# Reshaping a minibinder against an Azospirillum histidine kinase

The surface covered by the binder ran across a pair of helices and the neighbouring strands of a histidine kinase from Azospirillum, mixing aromatic and aliphatic side chains with polar and charged ones. The 82-residue minibinder met it with several helices and a long loop. All structures and outcomes here were predicted by computation, and none was measured.

Target sequence: MTPLDRKNGEHTMTDAQPTGAQPGLPSAADVRSLVARQKSALLAEEARKRKAAEEELKHQKEMFLHRTVTPDFVAHLTTRIGNAAANGEMQLLLGRFPSAWCSDGGRAINAREKDWPSTLQGFARDFYDFWERELKPRGFQMEVAIVDFPSGMPGDIGATLSWKEGDRA

Starting binder: MEELDEKADKYFYGPMFFLEFLPPEEFNKLDQLYHKAKKAKPEEKEKYFKEFIRLMKEYFEKLKKKNGKYADLLEYFLKKMQ

Predicted structure:
């Protein structure tokens, strides 16, 4: 009989049940079994945390895909512009969102391709359409770019609204 | 990576712009406080962000009570601001 091995090999989680360890010395194999079960528990916890984070990101994306430019948003944007101007700024960070939320994962924006606006989705798409219709004719410029590269990969896209006067060619 | 600057941008300029649900005066007060925090010295930024978060929770709790349509969304956002 494998004394500690049978007790630990079957179900090693003692915090779930009163398993009362035998007072005798464990074998090295028994100790290795305890370590293996602890490693398995840690991996399961990390997997659970990763899955929870993925579900939260999915929820945020779903909300992003359902948001549109509303009159309340436009009123708040007007306030943001006024506050930025009062602080001497010539531009305003509109927001950040994951590049993965573009239809091409941010490739067109990263490569500065002419057709990058067609890759926007959800709120970003709706705001781009609003900007082109209402803000661009009023002299506002919009710049969209990848703003970080975690692990060398494109991260978030940042959109910036500007009211700078351009070079007069 | 300074955690406070990145959190402020994600809270305030995240993909949902959750603060856009607030009445104009409340939104303006938070936006002004955000600018104050962004310009503050590093050792003072935490003070301003604590005040920002405290005030935002107060405003979001009022909004949640007044508008059942957004209650679940606001509760979700309040949890994320921890």

Every mutation was in the binder. Each variant was built on and compared with the working design, the best one so far.

## Leu19 to Val and Glu20 to Arg

What happened with these loop mutations was that predicted binding went down. Position 19 only grazed the target's His76 either way. Glu20 had rested against the target's Phe73 and hydrogen-bonded through its backbone to His76. Arg20 lost those contacts and put a positive charge near the target's Arg67, a plausible source of repulsion.

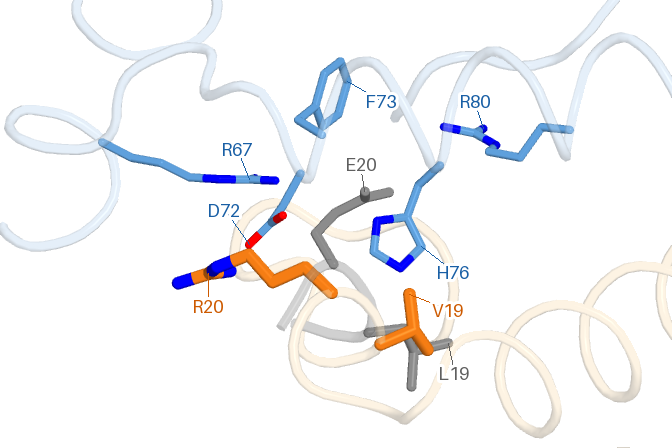
Glu20 to Arg and Leu19 to Val near the target's Arg67, Phe73 and His76, with old side chains gray, new ones orange and target residues blue. In every panel, a dashed line is a polar contact in that particular model; the discussion ignores those that don't recur across predictions.

## Tyr13 to His and Phe18 to Leu

With this pair, also in the loop, modelled binding fell. His13 gave up the tyrosine's contact with the target's Arg80 and lay along the strand at Leu93 to Gly95, hydrogen-bonding to its backbone. Leu18 lost the phenylalanine's contact with the target's Met63. The new hydrogen bonding apparently did not repay the lost aromatic packing.

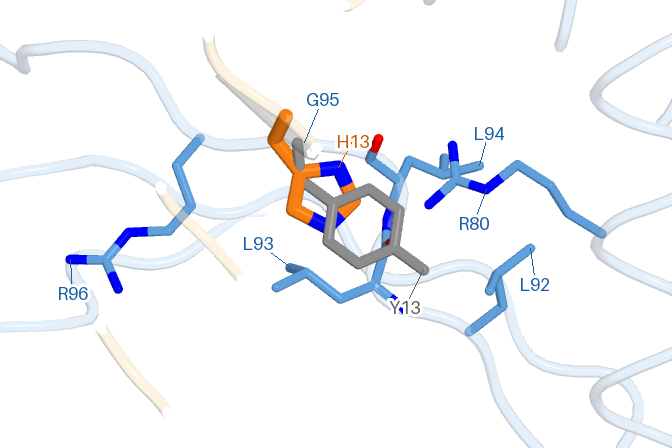
Tyr13 to His beside the target's Arg80, Leu93 and Gly95.

## Pro23 to Val and His35 to Glu

This variant's predicted grip was far looser, and it could not be placed reliably on the target. Pro23, in the loop, had made little contact, whereas His35, in helix 2, had lain against the target's Asn83 and Ala84. A glutamate there may have been repelled by the target's Glu89, or losing the proline may have loosened the loop.

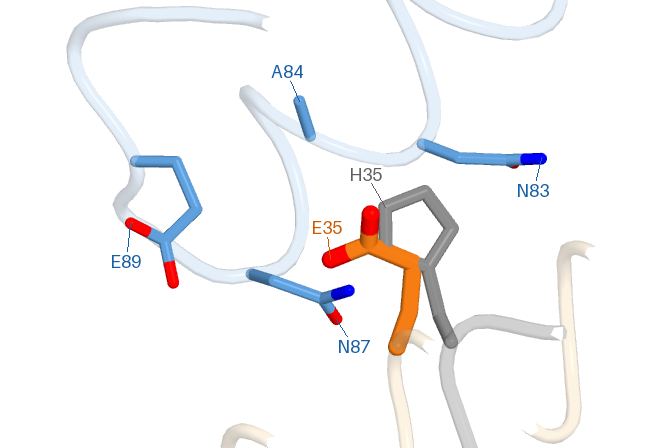
His35 to Glu near the target's Asn83, Ala84 and Glu89.

## Glu20 to Leu and Tyr76 to Ala

This variant was predicted to bind much worse, with no dependable binding geometry. The binder's Tyr76, in helix 4, had packed against the target's Glu56, and alanine would remove most of that surface. Its share of the damage could not be separated from that of replacing Glu20 beside the target's Phe73.

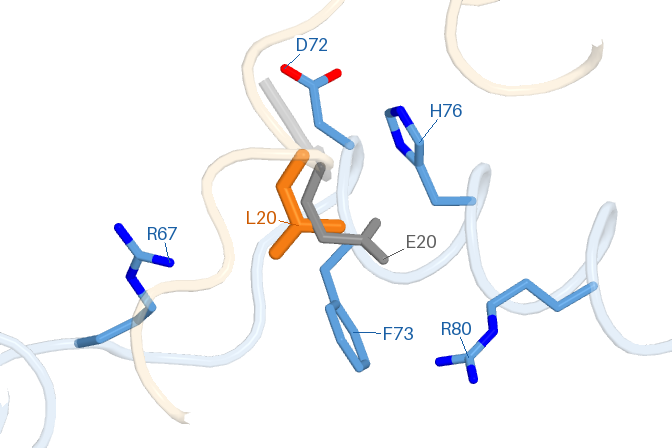
Glu20 to Leu near the target's Arg67, Phe73 and His76.

## Pro15 to Val and Asn28 to His

For this pair, computed binding was far lower and the binder's position uncertain. Asn28, in helix 2, had touched the target's Thr79 and hydrogen-bonded to Asn83, an arrangement a bulkier ring might upset. Pro15 had only brushed the target around Phe64 and Trp101, but its constrained backbone may have shaped the loop.

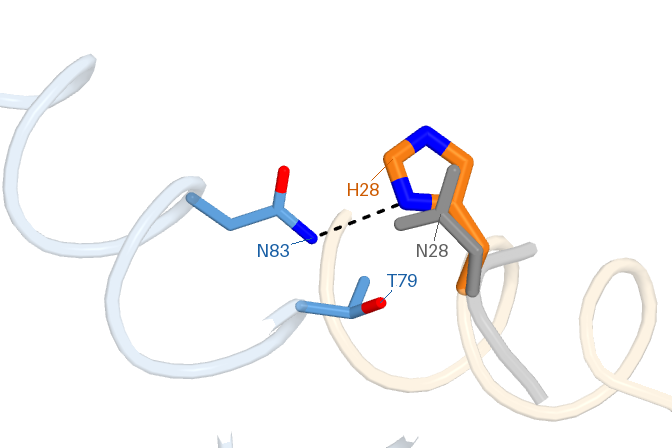
Asn28 to His beside the target's Thr79 and Asn83.

## Phe17 to Asp and Glu20 to Thr

Taken together, these loop mutations appeared to disfavor predicted binding. Asp17 exchanged packing on the target's Phe123 for a salt bridge and backbone hydrogen bonding with Arg67. Thr20 also bonded to Arg67 and still touched Phe73, but lost the bond to His76. The contacts did not clearly explain the decline, though burying polar groups costs them their water.

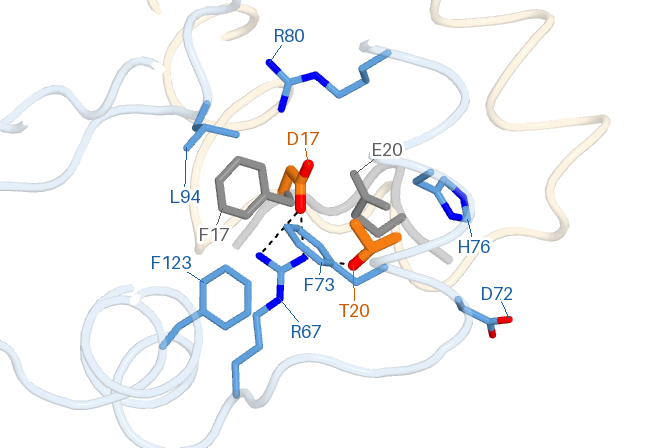
Phe17 to Asp and Glu20 to Thr with the target's Arg67, Phe73 and Phe123.

## Phe17 to Pro and Leu73 to His

What happened here was that predicted binding rose sharply, and both mutations entered the working design. Pro17 left the target's Phe123 and packed against Arg67. In helix 4, His73 kept the leucine's contact with the target's Met63, added packing on His59 and Glu56, and hydrogen-bonded to Glu56. A polar ring seemed well suited to that partly charged patch.

The binder's Pro15 and Met16 also settled against the target's Phe97 and Gln60, respectively, and its Glu6 formed a salt bridge with Arg96. Proline may have steadied the loop, but neither mutation was tested alone.

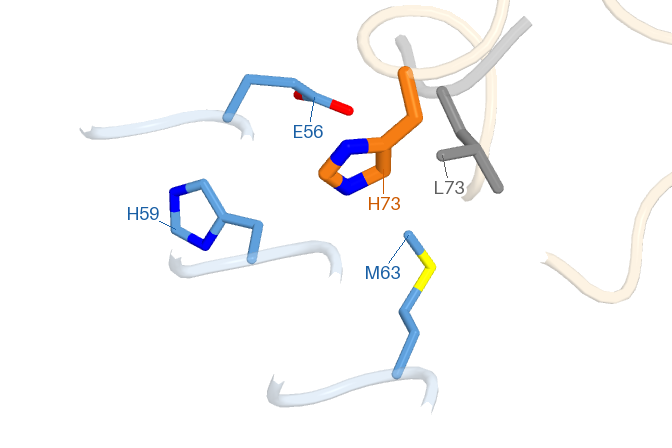
Leu73 to His beside the target's Glu56, His59 and Met63, with the old binder laid onto the new pose.

## Met16 to Leu and Phe27 to Tyr

With these mutations, modelled binding went down. In the loop, Leu16 retained the methionine's contacts with the target's Gln60, Met63 and Arg67 but no longer reached Trp101. In helix 2, Tyr27 stayed against the target's His76 and Arg80 but lost Thr79, perhaps because the added hydroxyl shifted the ring.

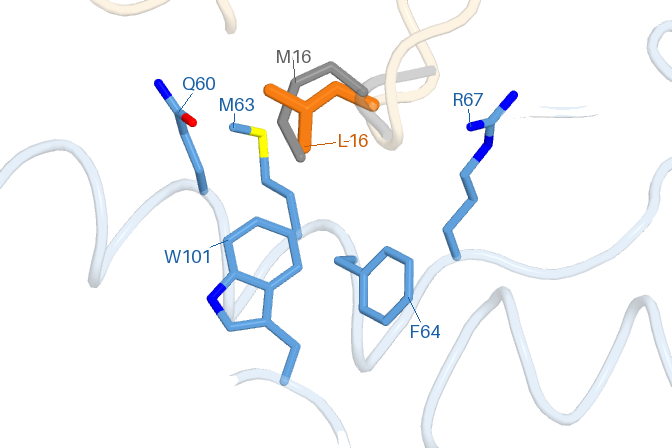
Met16 to Leu among the target's Gln60, Met63, Arg67 and Trp101.

## Phe27 to Thr and Asn28 to Ser

This variant's computed grip was much looser. Phe27 had spanned the target's His76, Thr79 and Arg80, whereas threonine reached only His76, albeit with hydrogen bonding. Ser28 still bonded to the target's Asn83 but left Thr79. The binder's Pro15 and Met16 lost contacts too, suggesting that shrinking these helix 2 side chains disturbed the wider fit.

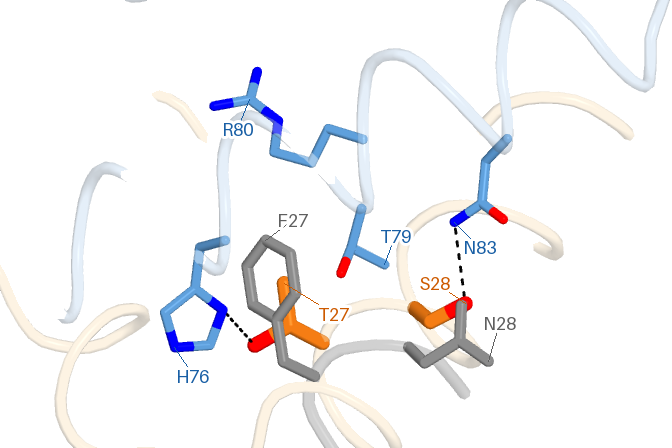
Phe27 to Thr and Asn28 to Ser facing the target's His76, Thr79, Arg80 and Asn83.

## Tyr13 to Ile and Pro15 to Val

This variant was predicted to bind far worse. Ile13 remained on the target's strand but lost the tyrosine's packing on Arg80 and its backbone pairing with Arg96. Pro15 had by now been nestled among the target's Phe64, Phe97 and Trp101, its backbone bonded to Arg67, and valine kept none of this. The binder's Met16 also pulled away, as though the loop had lifted.

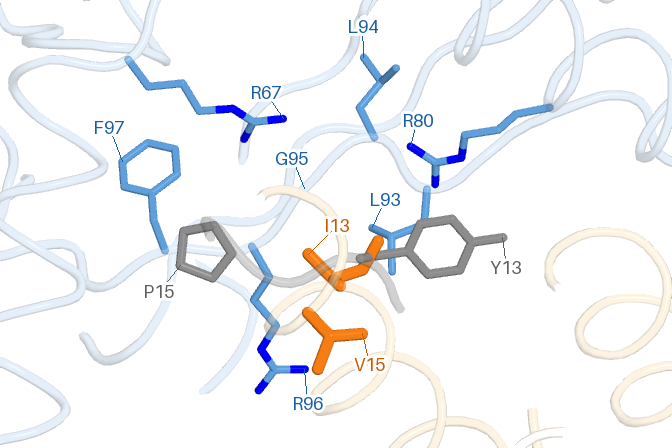
Tyr13 to Ile and Pro15 to Val near the target's Arg67, Arg80, Arg96 and Phe97.

## Glu20 to Asn and Lys39 to Arg

For this pair, predicted binding was far lower. Arg39, in helix 2, reproduced the lysine's contacts with the target's Asn87 and Glu89. Glu20 had been salt-bridged to the target's Arg67, hydrogen-bonded to Thr70 and packed on Phe73, while the shorter, neutral asparagine scarcely engaged the target. That made position 20 the likelier cause, although the binder's Glu6 also lost its salt bridge to the target's Arg96.

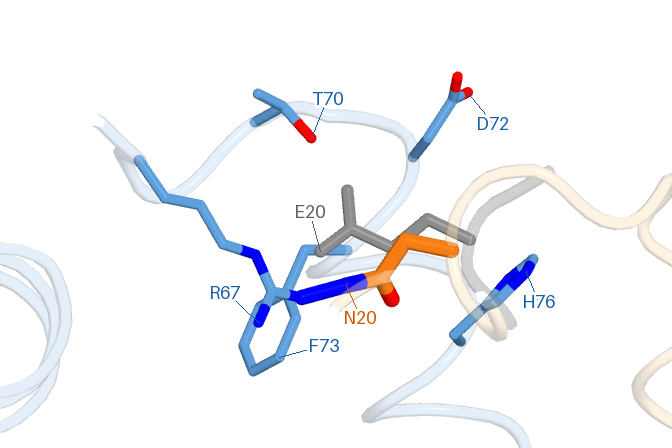
Glu20 to Asn near the target's Arg67, Thr70 and Phe73.

## Met16 to Leu and Phe21 to Met

Taken together, these loop mutations appeared about neutral for predicted binding, and neither was kept. Leu16 again missed the target's Trp101, and position 21 had no lasting contact before or after. Unless Met21 compensated, leucine was tolerable at 16, which pointed to Phe27 to Tyr as the cause of the earlier decline.

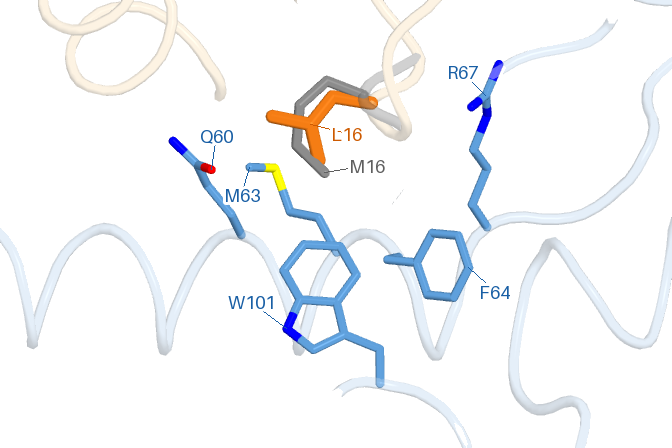
Met16 to Leu with the target's Gln60, Met63, Phe64 and Trp101.

## Pro24 to Tyr and Lys39 to Asn

What happened with these helix 2 mutations was that modelled binding went up, and both were carried forward. Pro24 had only skimmed the target's His76, but tyrosine packed against Thr79 and hydrogen-bonded to it. Asn39 gave up the lysine's contacts with the target's Asn87 and its salt bridge to Glu89, instead packing on Glu89 and hydrogen-bonding to it. The binder's His35 bonded there too. These gains apparently outweighed the losses, which included the contact between the binder's Met16 and the target's Trp101.

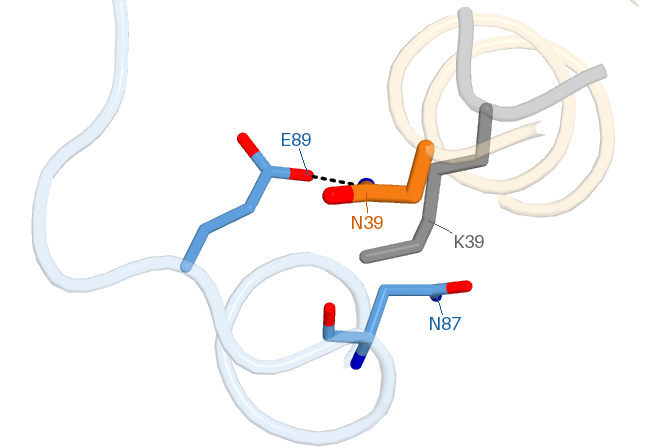
Lys39 to Asn beside the target's Asn87 and Glu89.

## Asp9 to Tyr and Asp31 to Trp

With these mutations, computed binding dropped steeply and no trustworthy pose emerged. Asp9, in helix 1, had touched the target's Leu93. Asp31, in helix 2, had sat against the target's Arg80 and hydrogen-bonded to Asn83. Large rings may have crowded either site.

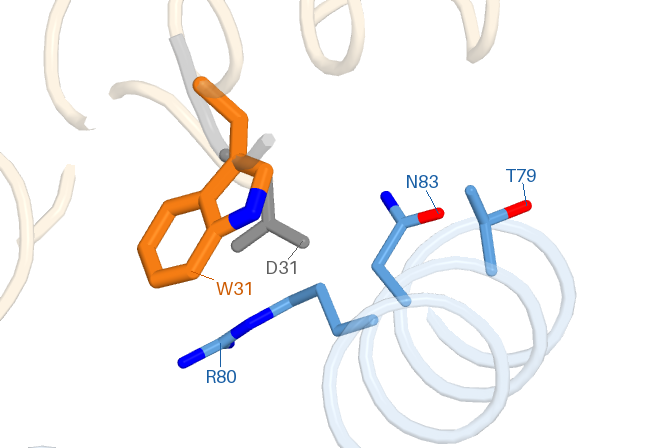
Asp31 to Trp near the target's Thr79, Arg80 and Asn83.

## Glu20 to Leu and Phe77 to His

This variant's predicted grip was tighter, and it became the working design. Leu20 surrendered the salt bridge to the target's Arg67 but lay against both Phe73 and His76, rings that suit a hydrophobic partner. The binder's Asp31 gained a salt bridge to the target's Arg80. Position 77, in helix 4, made no persistent contact, though it could have acted through the fold. The result cast suspicion on Tyr76 to Ala in the earlier Leu20 variant, although that had a different background.

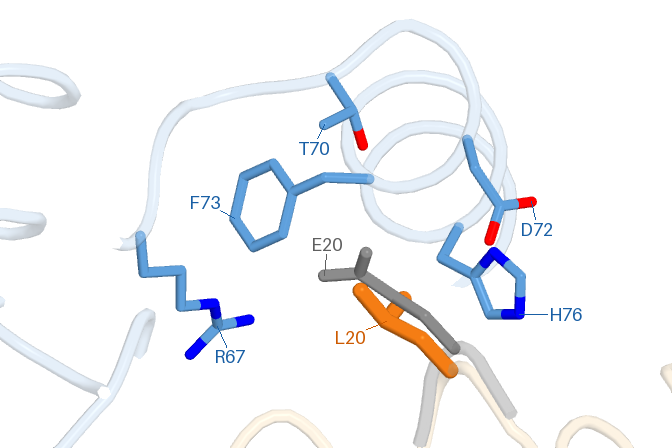
Glu20 to Leu among the target's Arg67, Phe73 and His76.

## Pro15 to Ala and Asp31 to Gln

This variant was predicted to bind much worse, with no reliable placement. Alanine removed the ring that had fitted against the target's Phe64, Phe97 and Trp101. Glutamine removed the charge paired with the target's Arg80 and lengthened the side chain bonded to Asn83. Either loss could have been responsible.

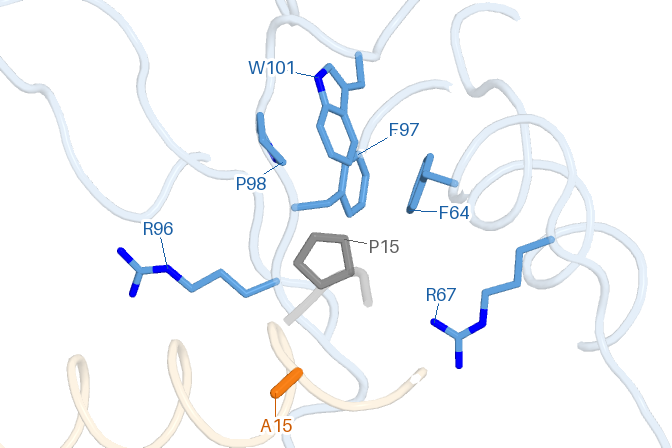
Pro15 to Ala near the target's Phe64, Phe97 and Trp101, with the variant laid onto the earlier design's pose.

## The resulting design and what the target wanted

The best design combined Phe17 to Pro, Glu20 to Leu, Pro24 to Tyr, Lys39 to Asn, Leu73 to His and Phe77 to His. It was predicted to bind far better than the starting binder, through a confidently modelled interface.

Final binder: MEELDEKADKYFYGPMPFLLFLPYEEFNKLDQLYHKAKNAKPEEKEKYFKEFIRLMKEYFEKLKKKNGKYADHLEYHLKKMQ

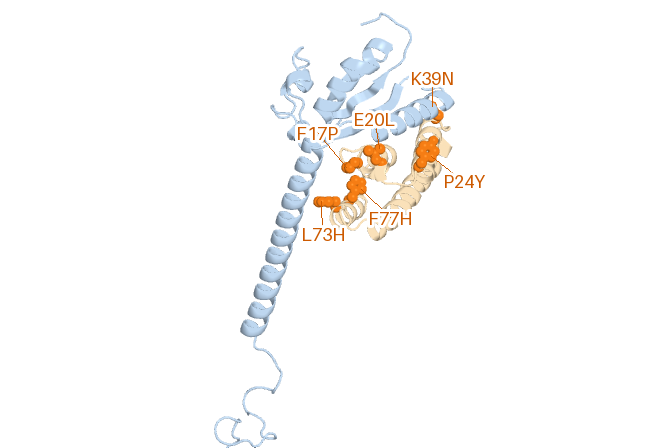
The whole final complex, with the target pale blue, the binder pale orange and side chains that differ from the start as orange spheres.

Since mutations came in pairs, preferences at single positions remained inferences. In the binder's loop, the predictions favored Tyr13 against the target's Arg80 and Arg96, Pro15 in the aromatic patch of Phe64, Phe97 and Trp101, and Pro17 against Arg67. They also favored hydrophobic side chains at binder positions 16, on the target's Gln60 and Met63, and 20, on its Phe73 and His76.

Along helix 2, they favored the rings of Tyr24 and Phe27 over the target's Thr79, a small acid at 31 for Arg80, and hydrogen-bonding side chains at 28 for Asn83 and at 35 and 39 for Glu89. In helix 4, they favored the binder's His73 and Tyr76 against the target's Glu56.

The predictions argued against replacing the binder's Pro15 or Asp31, shrinking its aromatic residues at 13, 27 or 76, and placing like charges near the target's Arg67 or Glu89. They also gave no reason to trade close packing for extra polar bonds.